Student: The target is a bacterial peptidase C51 domain-containing protein, with this sequence: MSQPYIKVLNRTDPNRCNCVKYARSKVSSLPYGLWTLWSKKRSINSQKPKKYSVAIMNVGFWGHVGFVKKVGSNHLTIREANYKSCTITERHDTAKALKIIGYYAK

The starting binder is this nanobody: QVQLVESGGGLVQAGGSLRLSCAASGATSSIAMMTWFRQAPGKEREFVAAVLVRSGSTTYLPSVKGRFTISRDNAKNTVYLQMSSLKPEDTAVYYCGGLALVDGDPDDIIFYWGQGTQVTVSS

Predicted complex (target, then binder):
């Protein structure tokens, strides 16, 4: 029953313009070559949300990734670069609303 | 810099075939993936097909899978889209795209577009 939100955390992170570099700064084992949704999908190794994993999101040709900060019963908190242009943001919402299609867990 | 030039578009009857070509020039050794997109009037540009340069792996828009084939001639730096069983809904401007790595960094990319070539499929 938590309310969805988005907030800007900072504009100073060196990886703020690249979602993959930011996610790798949090999960160092994230594979390289994650350019498109197609390549990002190949990194998926779990369908279960896990704290401190990387969420893969279906947001068009390029796709998107975000760092899973918190897992609730129905909602996730993710931190991500470049969801808002060249910023670090935190979003809290359902996996469906976040367009998550899978996870990379270490 | 990479330049991409499409050719091979034209008018074709439904059920027909057409082969599009895209010649790449410039810093072509940095290209990691070649693509085709299309854009019909009043619609967003949509992905059609891609091929990875190193592995040759391909992926397709579901509605064209089995009808369209992307291929690449490494010696000529040319990518092709062989289109068959064409339908009026395939009518669009077709764009070649190339994904290039910046300074060999696998996380740092630039995407180049060609000028487009018109494909018109009449009923």
């Amino acid at each position: 029953m938590s309310q969805p939100y988005i907030k800007v955390l900072n504009r100073t992170d060196p990886n703020r313009c690249n979602c993959v570099k930011y996610a790798r700064s949090k999960v160092s084992s994230l594979p390289y070559g994650l350019w498109t949704l197609w390549s990002k999908k190949r990194s998926i190794n779990s369908q279960k949300p896990k704290k401190y994993s990387v969420a893969i999101m279906n947001v068009g040709f390029w796709g998107h990734v975000g760092f899973v900060k918190k897992v609730g019963s129905n909602h996730l908190t993710i931190r991500e670069a470049n969801y808002k242009s060249c910023t670090i943001t935190e979003r809290h919402d359902t996996a469906k609303a976040l367009k998550i299609i899978g996870y990379y867990a270490k | 810099q990479v330049q991409l030039v499409e050719s091979g578009g034209g008018l074709v009857q439904a059920g027909g075939s057409l082969r599009l070509s895209c010649a790449a020039s410039g810093a072509t050794s940095s290209i990691a993936m070649m693509t085709w997109f299309r854009q019909a009037p009043g619609k967003e540009r949509e992905f059609v097909a891609a091929v990875l340069v190193r592995s040759g792996s391909t992926t397709y828009l579901p509605s064209v899978k089995g009808r369209f084939t992307i291929s690449r001639d490494n010696a000529k730096n040319t990518v092709y889209l062989q289109m068959s069983s064409l339908k009026p809904e395939d009518t669009a401007v077709y764009y070649c795209g190339g994904l290039a790595l910046v300074d060999g960094d696998p996380d740092d990319i630039i995407f180049y577009w060609g000028q487009g070539t018109q494909v018109t499929v009449s009923s």

Where do they meet?

Tutor: All the structures and binding effects we discuss are computed, and none is measured. Numbering runs sequentially along each chain, without an antibody scheme. The target's site includes V20, K21, R24, W38, S39 and R42 in helices, and N18, Y32, W35, T36, F61 and W62 in loops.

The binder's CDR1 touches target W35, T36 and W38, its CDR2 lies against W38, and its framework meets F61. CDR3 covers W35 and W62 and reaches across to N18, K21, R24 and Y32. Each candidate edits the binder and is compared with the template, the best design so far.

Student: What does I109→D do in CDR3?

Tutor: Predicted affinity falls sharply. I109 packs against target W35 and W62, whereas the aspartate version cannot be placed reliably on the target. Burying a charge between tryptophan rings probably costs too much.

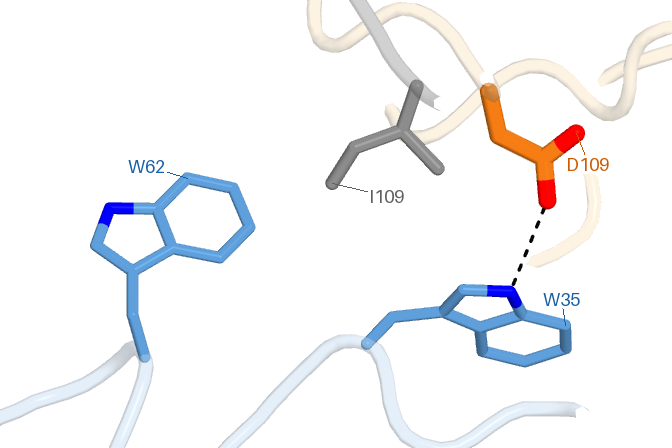
I109→D beside target W35 and W62, with the old side chain gray, the new one orange and target residues blue. Each close-up shows one of several predicted models, with close polar atoms joined by dashes; the description keeps to bonds found in a majority of the models.

Student: And S57→N in CDR2?

Tutor: It is predicted to be neutral, so the template stays. Both serine and asparagine rest against target W38, and the amide finds no new partner.

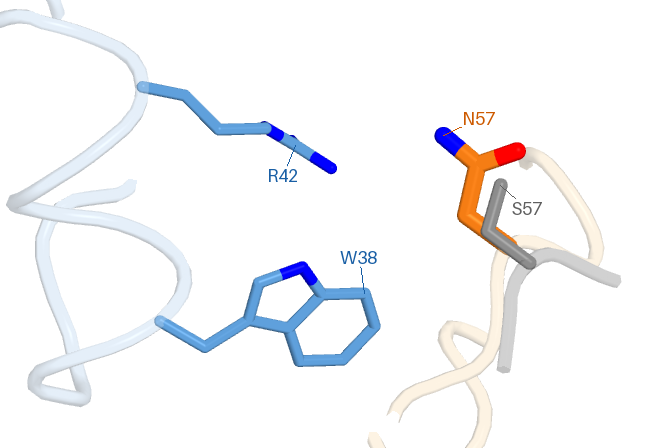
S57→N with target W38 and R42.

Student: How about L52→F + L99→I + P106→A + I109→T?

Tutor: Together they are expected to hurt badly. In the template, L52 touches target W38, L99 and I109 meet W35 and W62, and P106 lies on Y32 with a backbone hydrogen bond to W35. The candidate has no trustworthy bound structure, and no single edit can be blamed.

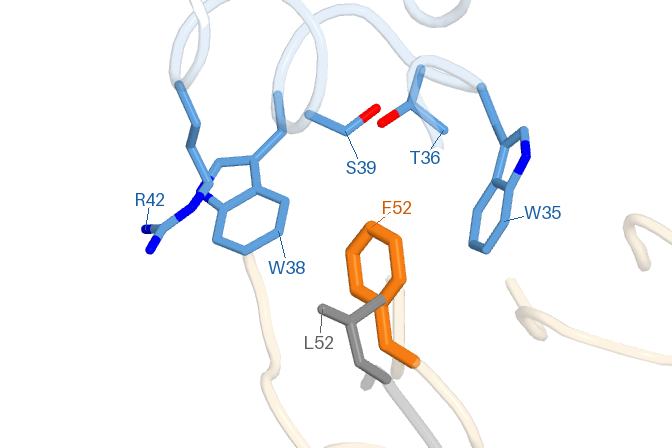
L52→F with target W35, T36, W38, S39 and R42.

Student: What about S57→D?

Tutor: Predicted affinity rises, and this becomes the template. Aspartate keeps the contact with target W38 and adds a salt bridge to R42, although binder L99 loses touch with W62. Since the similarly sized asparagine makes no difference, the charge plausibly supplies the gain.

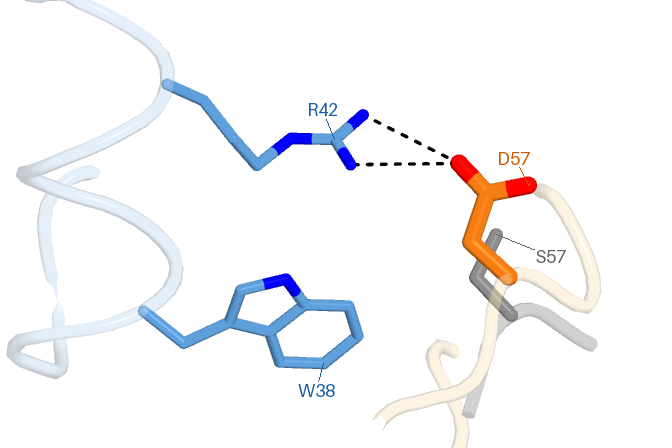
S57→D near target W38 and R42.

Student: Does P106→F matter in CDR3?

Tutor: Predicted affinity is about the same, and proline stays. Phenylalanine also lies on target Y32 and keeps the hydrogen bond to W35, which comes from the backbone and so needs no particular side chain. Binder D108 gains a hydrogen bond to target N18, with no evident net benefit.

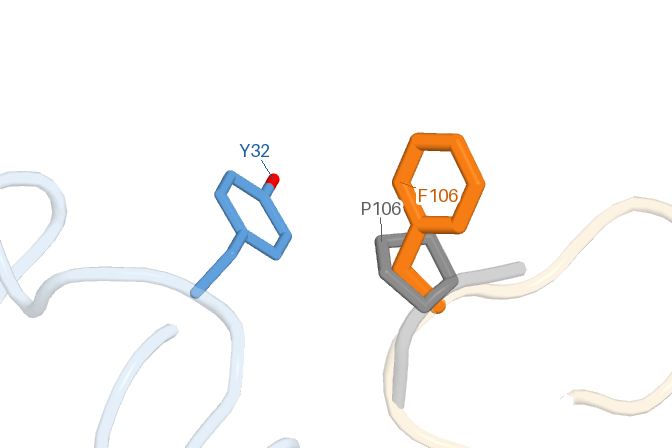
P106→F beside target Y32.

Student: And D107→Y, next door?

Tutor: That is predicted to be deleterious. D107 packs against target K21 and Y32, forms a salt bridge with R24, and hydrogen-bonds to N18 through the backbone. Tyrosine spreads further, onto N18, V20 and R24, and binder D57 now packs against R42. But the R24 bridge becomes a hydrogen bond, and a bridge between binder D108 and target K21 disappears. Broader contact apparently cannot replace charge pairing here.

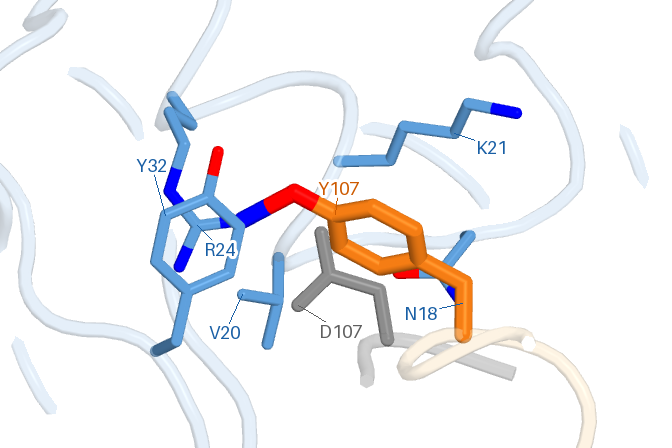
D107→Y among target N18, V20, K21, R24 and Y32.

Student: What happens with A32→W + L52→Y + D105→E + I109→L?

Tutor: Predicted affinity is far lower. Binder A32 and I109 normally touch target W35, L52 meets W38, and D105 pairs with K21. No dependable complex emerges after the edits. The larger rings might crowd the site, but this candidate cannot separate the causes.

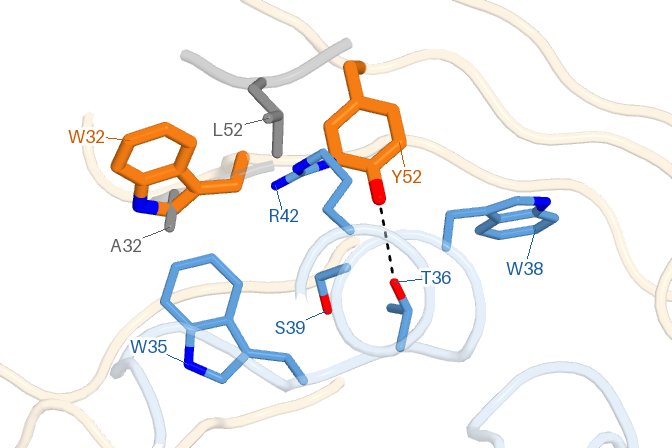
L52→Y and A32→W with target W35, T36, W38, S39 and R42.

Student: And L52→M alone, in CDR2?

Tutor: It is expected to make little difference, so leucine stays. The flexible methionine keeps target W38 and also reaches S39, an addition that seems to count for little.

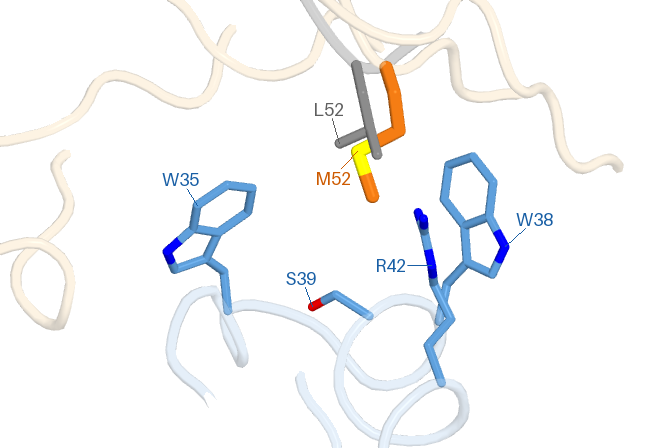
L52→M with target W35, W38, S39 and R42.

Student: What does L99→R do in CDR3?

Tutor: It is predicted to be strongly deleterious. Leucine sits against target W35, while arginine leaves the binding arrangement uncertain. Arginine can stack on tryptophan, but a long, charged side chain may not fit this spot.

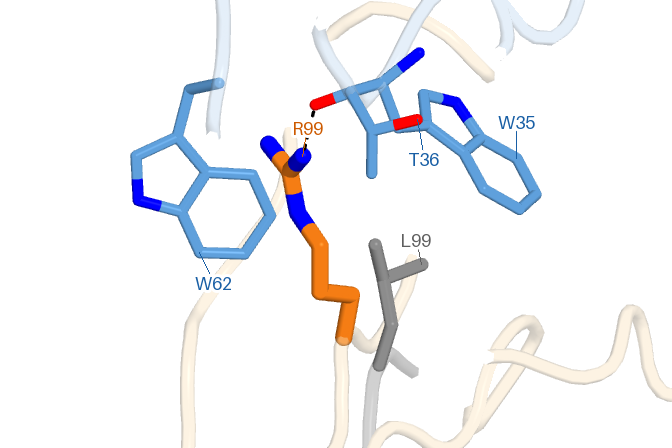
L99→R with target W35, T36 and W62.

Student: How does D107→N fare?

Tutor: Predicted affinity falls. Asparagine still touches target K21 and Y32, but only hydrogen-bonds to R24. The backbone bond to N18 goes, as does binder D108's bridge to K21. With the shape nearly unchanged, this points to the negative charge, as the tyrosine result does.

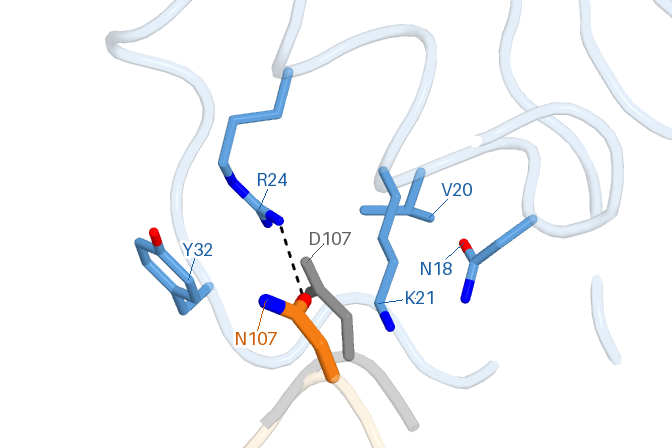
D107→N among target N18, V20, K21, R24 and Y32.

Student: And I109→L by itself?

Tutor: That is expected to hurt. Isoleucine spans target W35 and W62, while leucine reaches only W35. Binder L99 regains W62, apparently without compensating. These side chains are isomers, so shape seems to matter along with hydrophobicity.

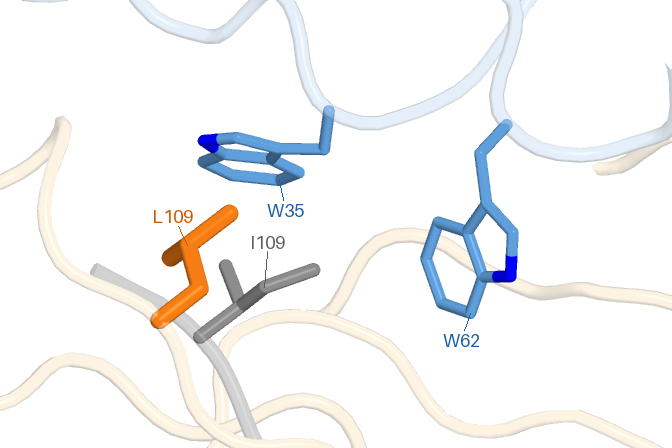
I109→L beside target W35 and W62.

Student: What about D57→W?

Tutor: The edit is predicted to be neutral, and aspartate stays. Tryptophan packs against target W38 but gives up the R42 salt bridge. Elsewhere, binder A50 loses W38, and L99 takes over from I109 at W62. Perhaps the large ring's packing offsets the lost bridge, making charge just one way to serve this position.

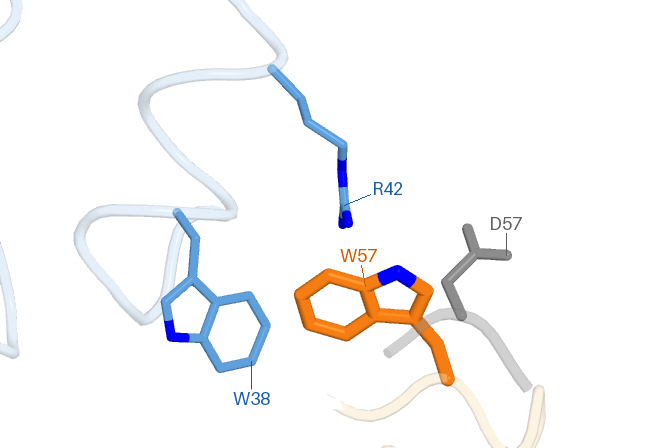
D57→W near target W38 and R42.

Student: And L99→W?

Tutor: Predicted affinity drops steeply. In place of leucine's contact with target W35, there is no reliable docked structure. Tryptophan is hydrophobic too, so its bulk is the likely problem.

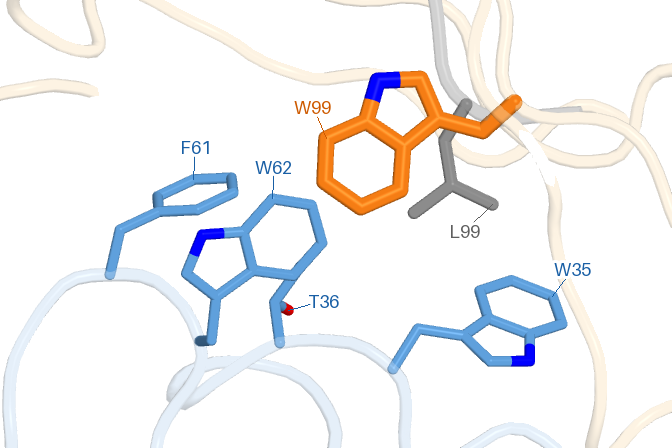
L99→W with target W35, T36, F61 and W62.

Student: What does L99→T give?

Tutor: Predicted affinity is again much lower, with no convincing pose. Threonine is shorter, more polar and branched near the backbone, so it may fail to cover target W35 as leucine does. The three replacements suggest a narrow requirement for both size and character.

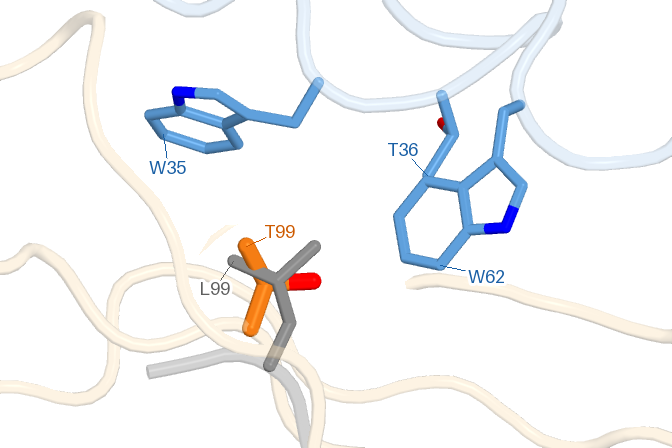
L99→T with target W35, T36 and W62.

Student: How about F111→I in CDR3?

Tutor: It is predicted to be deleterious. Both residues touch target W62, so the contacts alone do not explain it. A flat ring may cover tryptophan better than a branched chain does.

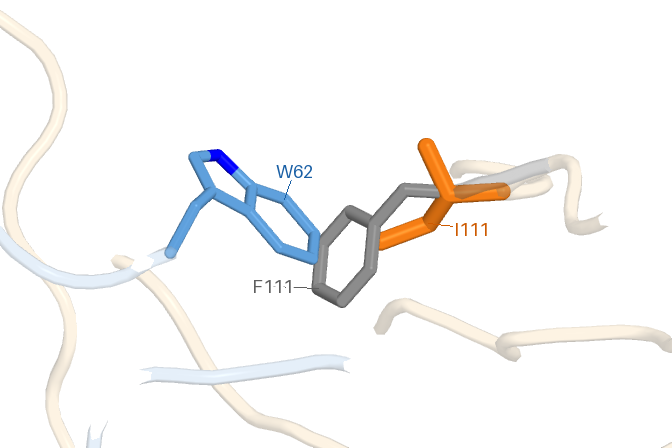
F111→I beside target W62.

Student: And T59→N in CDR2?

Tutor: This is expected to help, and the candidate becomes the template. Threonine and asparagine both rest against target W38, and no new interaction accounts for the gain.

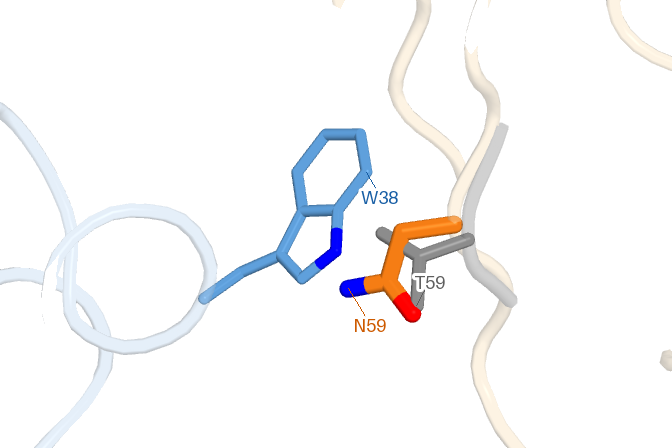
T59→N beside target W38.

Student: What does A50→Y do in the same loop?

Tutor: Predicted affinity is lower. Alanine touches target W38, whereas tyrosine meets F61, as binder M33 now does too. Binder L52 and D57 both lose W38, and the bridge to R42 breaks. The ring seems to push CDR2 away from the target's helix.

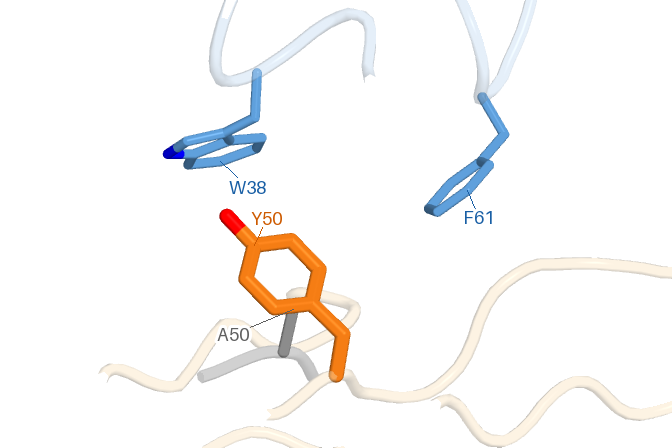
A50→Y with target W38 and F61.

Student: And F111→V?

Tutor: It is expected to hurt. Valine still touches target W62, but binder I109 no longer does. As with isoleucine, a smaller aliphatic side chain seems a poor substitute for the ring.

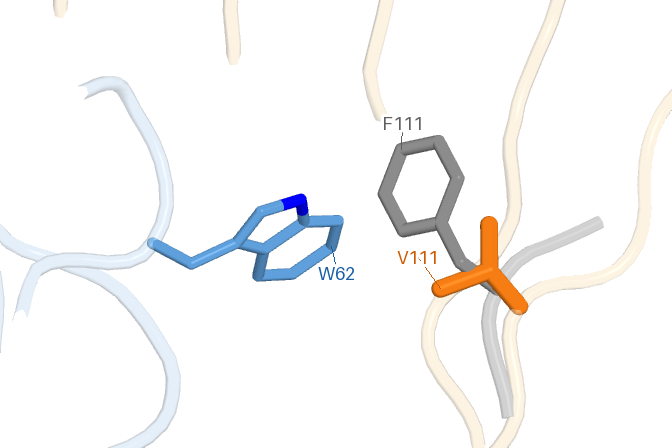
F111→V beside target W62.

Student: What about L52→M + T58→M + D103→N + I109→F?

Tutor: Predicted affinity rises, making this the template. M52 extends leucine's contact with target W38 to S39 and R42, and F109 spans W35 and W62, as isoleucine does. Position 58 only grazes the target before and after, and position 103 has no consistent contact. Aromatic packing by F109 is an appealing explanation, and L52→M alone is neutral on an earlier template, but no edit can be credited individually.

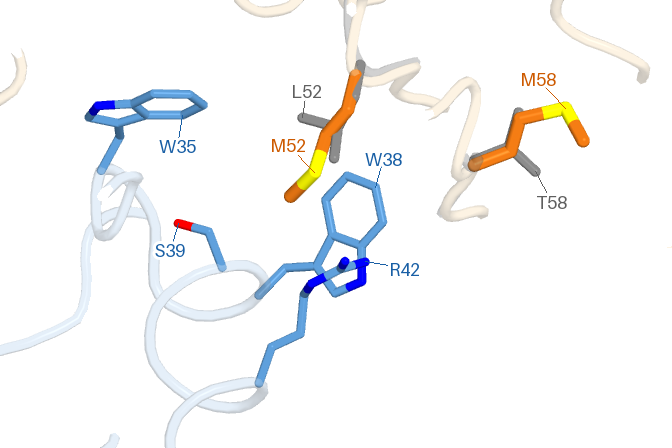
L52→M and T58→M with target W35, W38, S39 and R42.

Student: Which design is best overall?

Tutor: That one, carrying L52→M + S57→D + T58→M + T59→N + D103→N + I109→F. Its modelled interface is confident, and its predicted affinity is far higher than the starting binder's.

Its sequence is: QVQLVESGGGLVQAGGSLRLSCAASGATSSIAMMTWFRQAPGKEREFVAAVMVRSGDMNYLPSVKGRFTISRDNAKNTVYLQMSSLKPEDTAVYYCGGLALVNGDPDDFIFYWGQGTQVTVSS

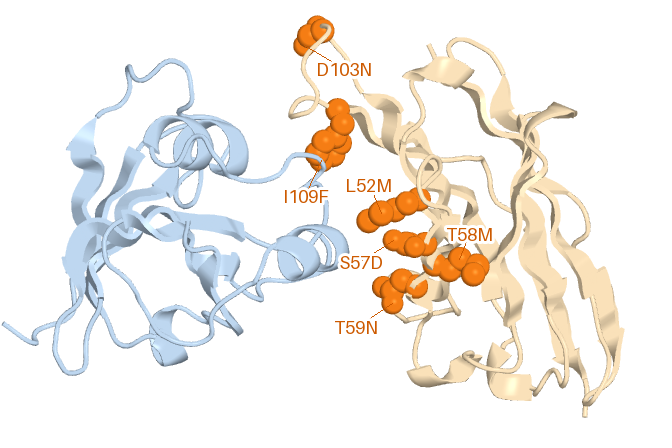
The whole final complex, with the target pale blue, the binder pale orange and side chains that differ from the start as orange spheres.

Student: So what does this target want from a binder?

Tutor: The predictions favor closely fitted hydrophobic side chains over target W35 and W62: leucine at binder position 99, isoleucine or the best design's phenylalanine at 109, and phenylalanine at 111. Binder A32, M33 and L101 also meet W35, and framework F37 and F47 cover target F61, though none of these is tested alone.

Toward target K21 and R24, they favor negative charge, especially binder D107, with D105 and D108 also pairing with K21. Position 106 accepts proline or phenylalanine against target Y32.

Around target W38, they favor a small residue at binder position 50, leucine or methionine at 52, and asparagine at 59. At 57, aspartate paired with target R42 is favored, though tryptophan does about as well.

They argue against aspartate or leucine at 109, a charged, bulky or small polar residue at 99, smaller aliphatic chains at 111, a large ring at 50, and removing the charge at 107, even in exchange for broader contact.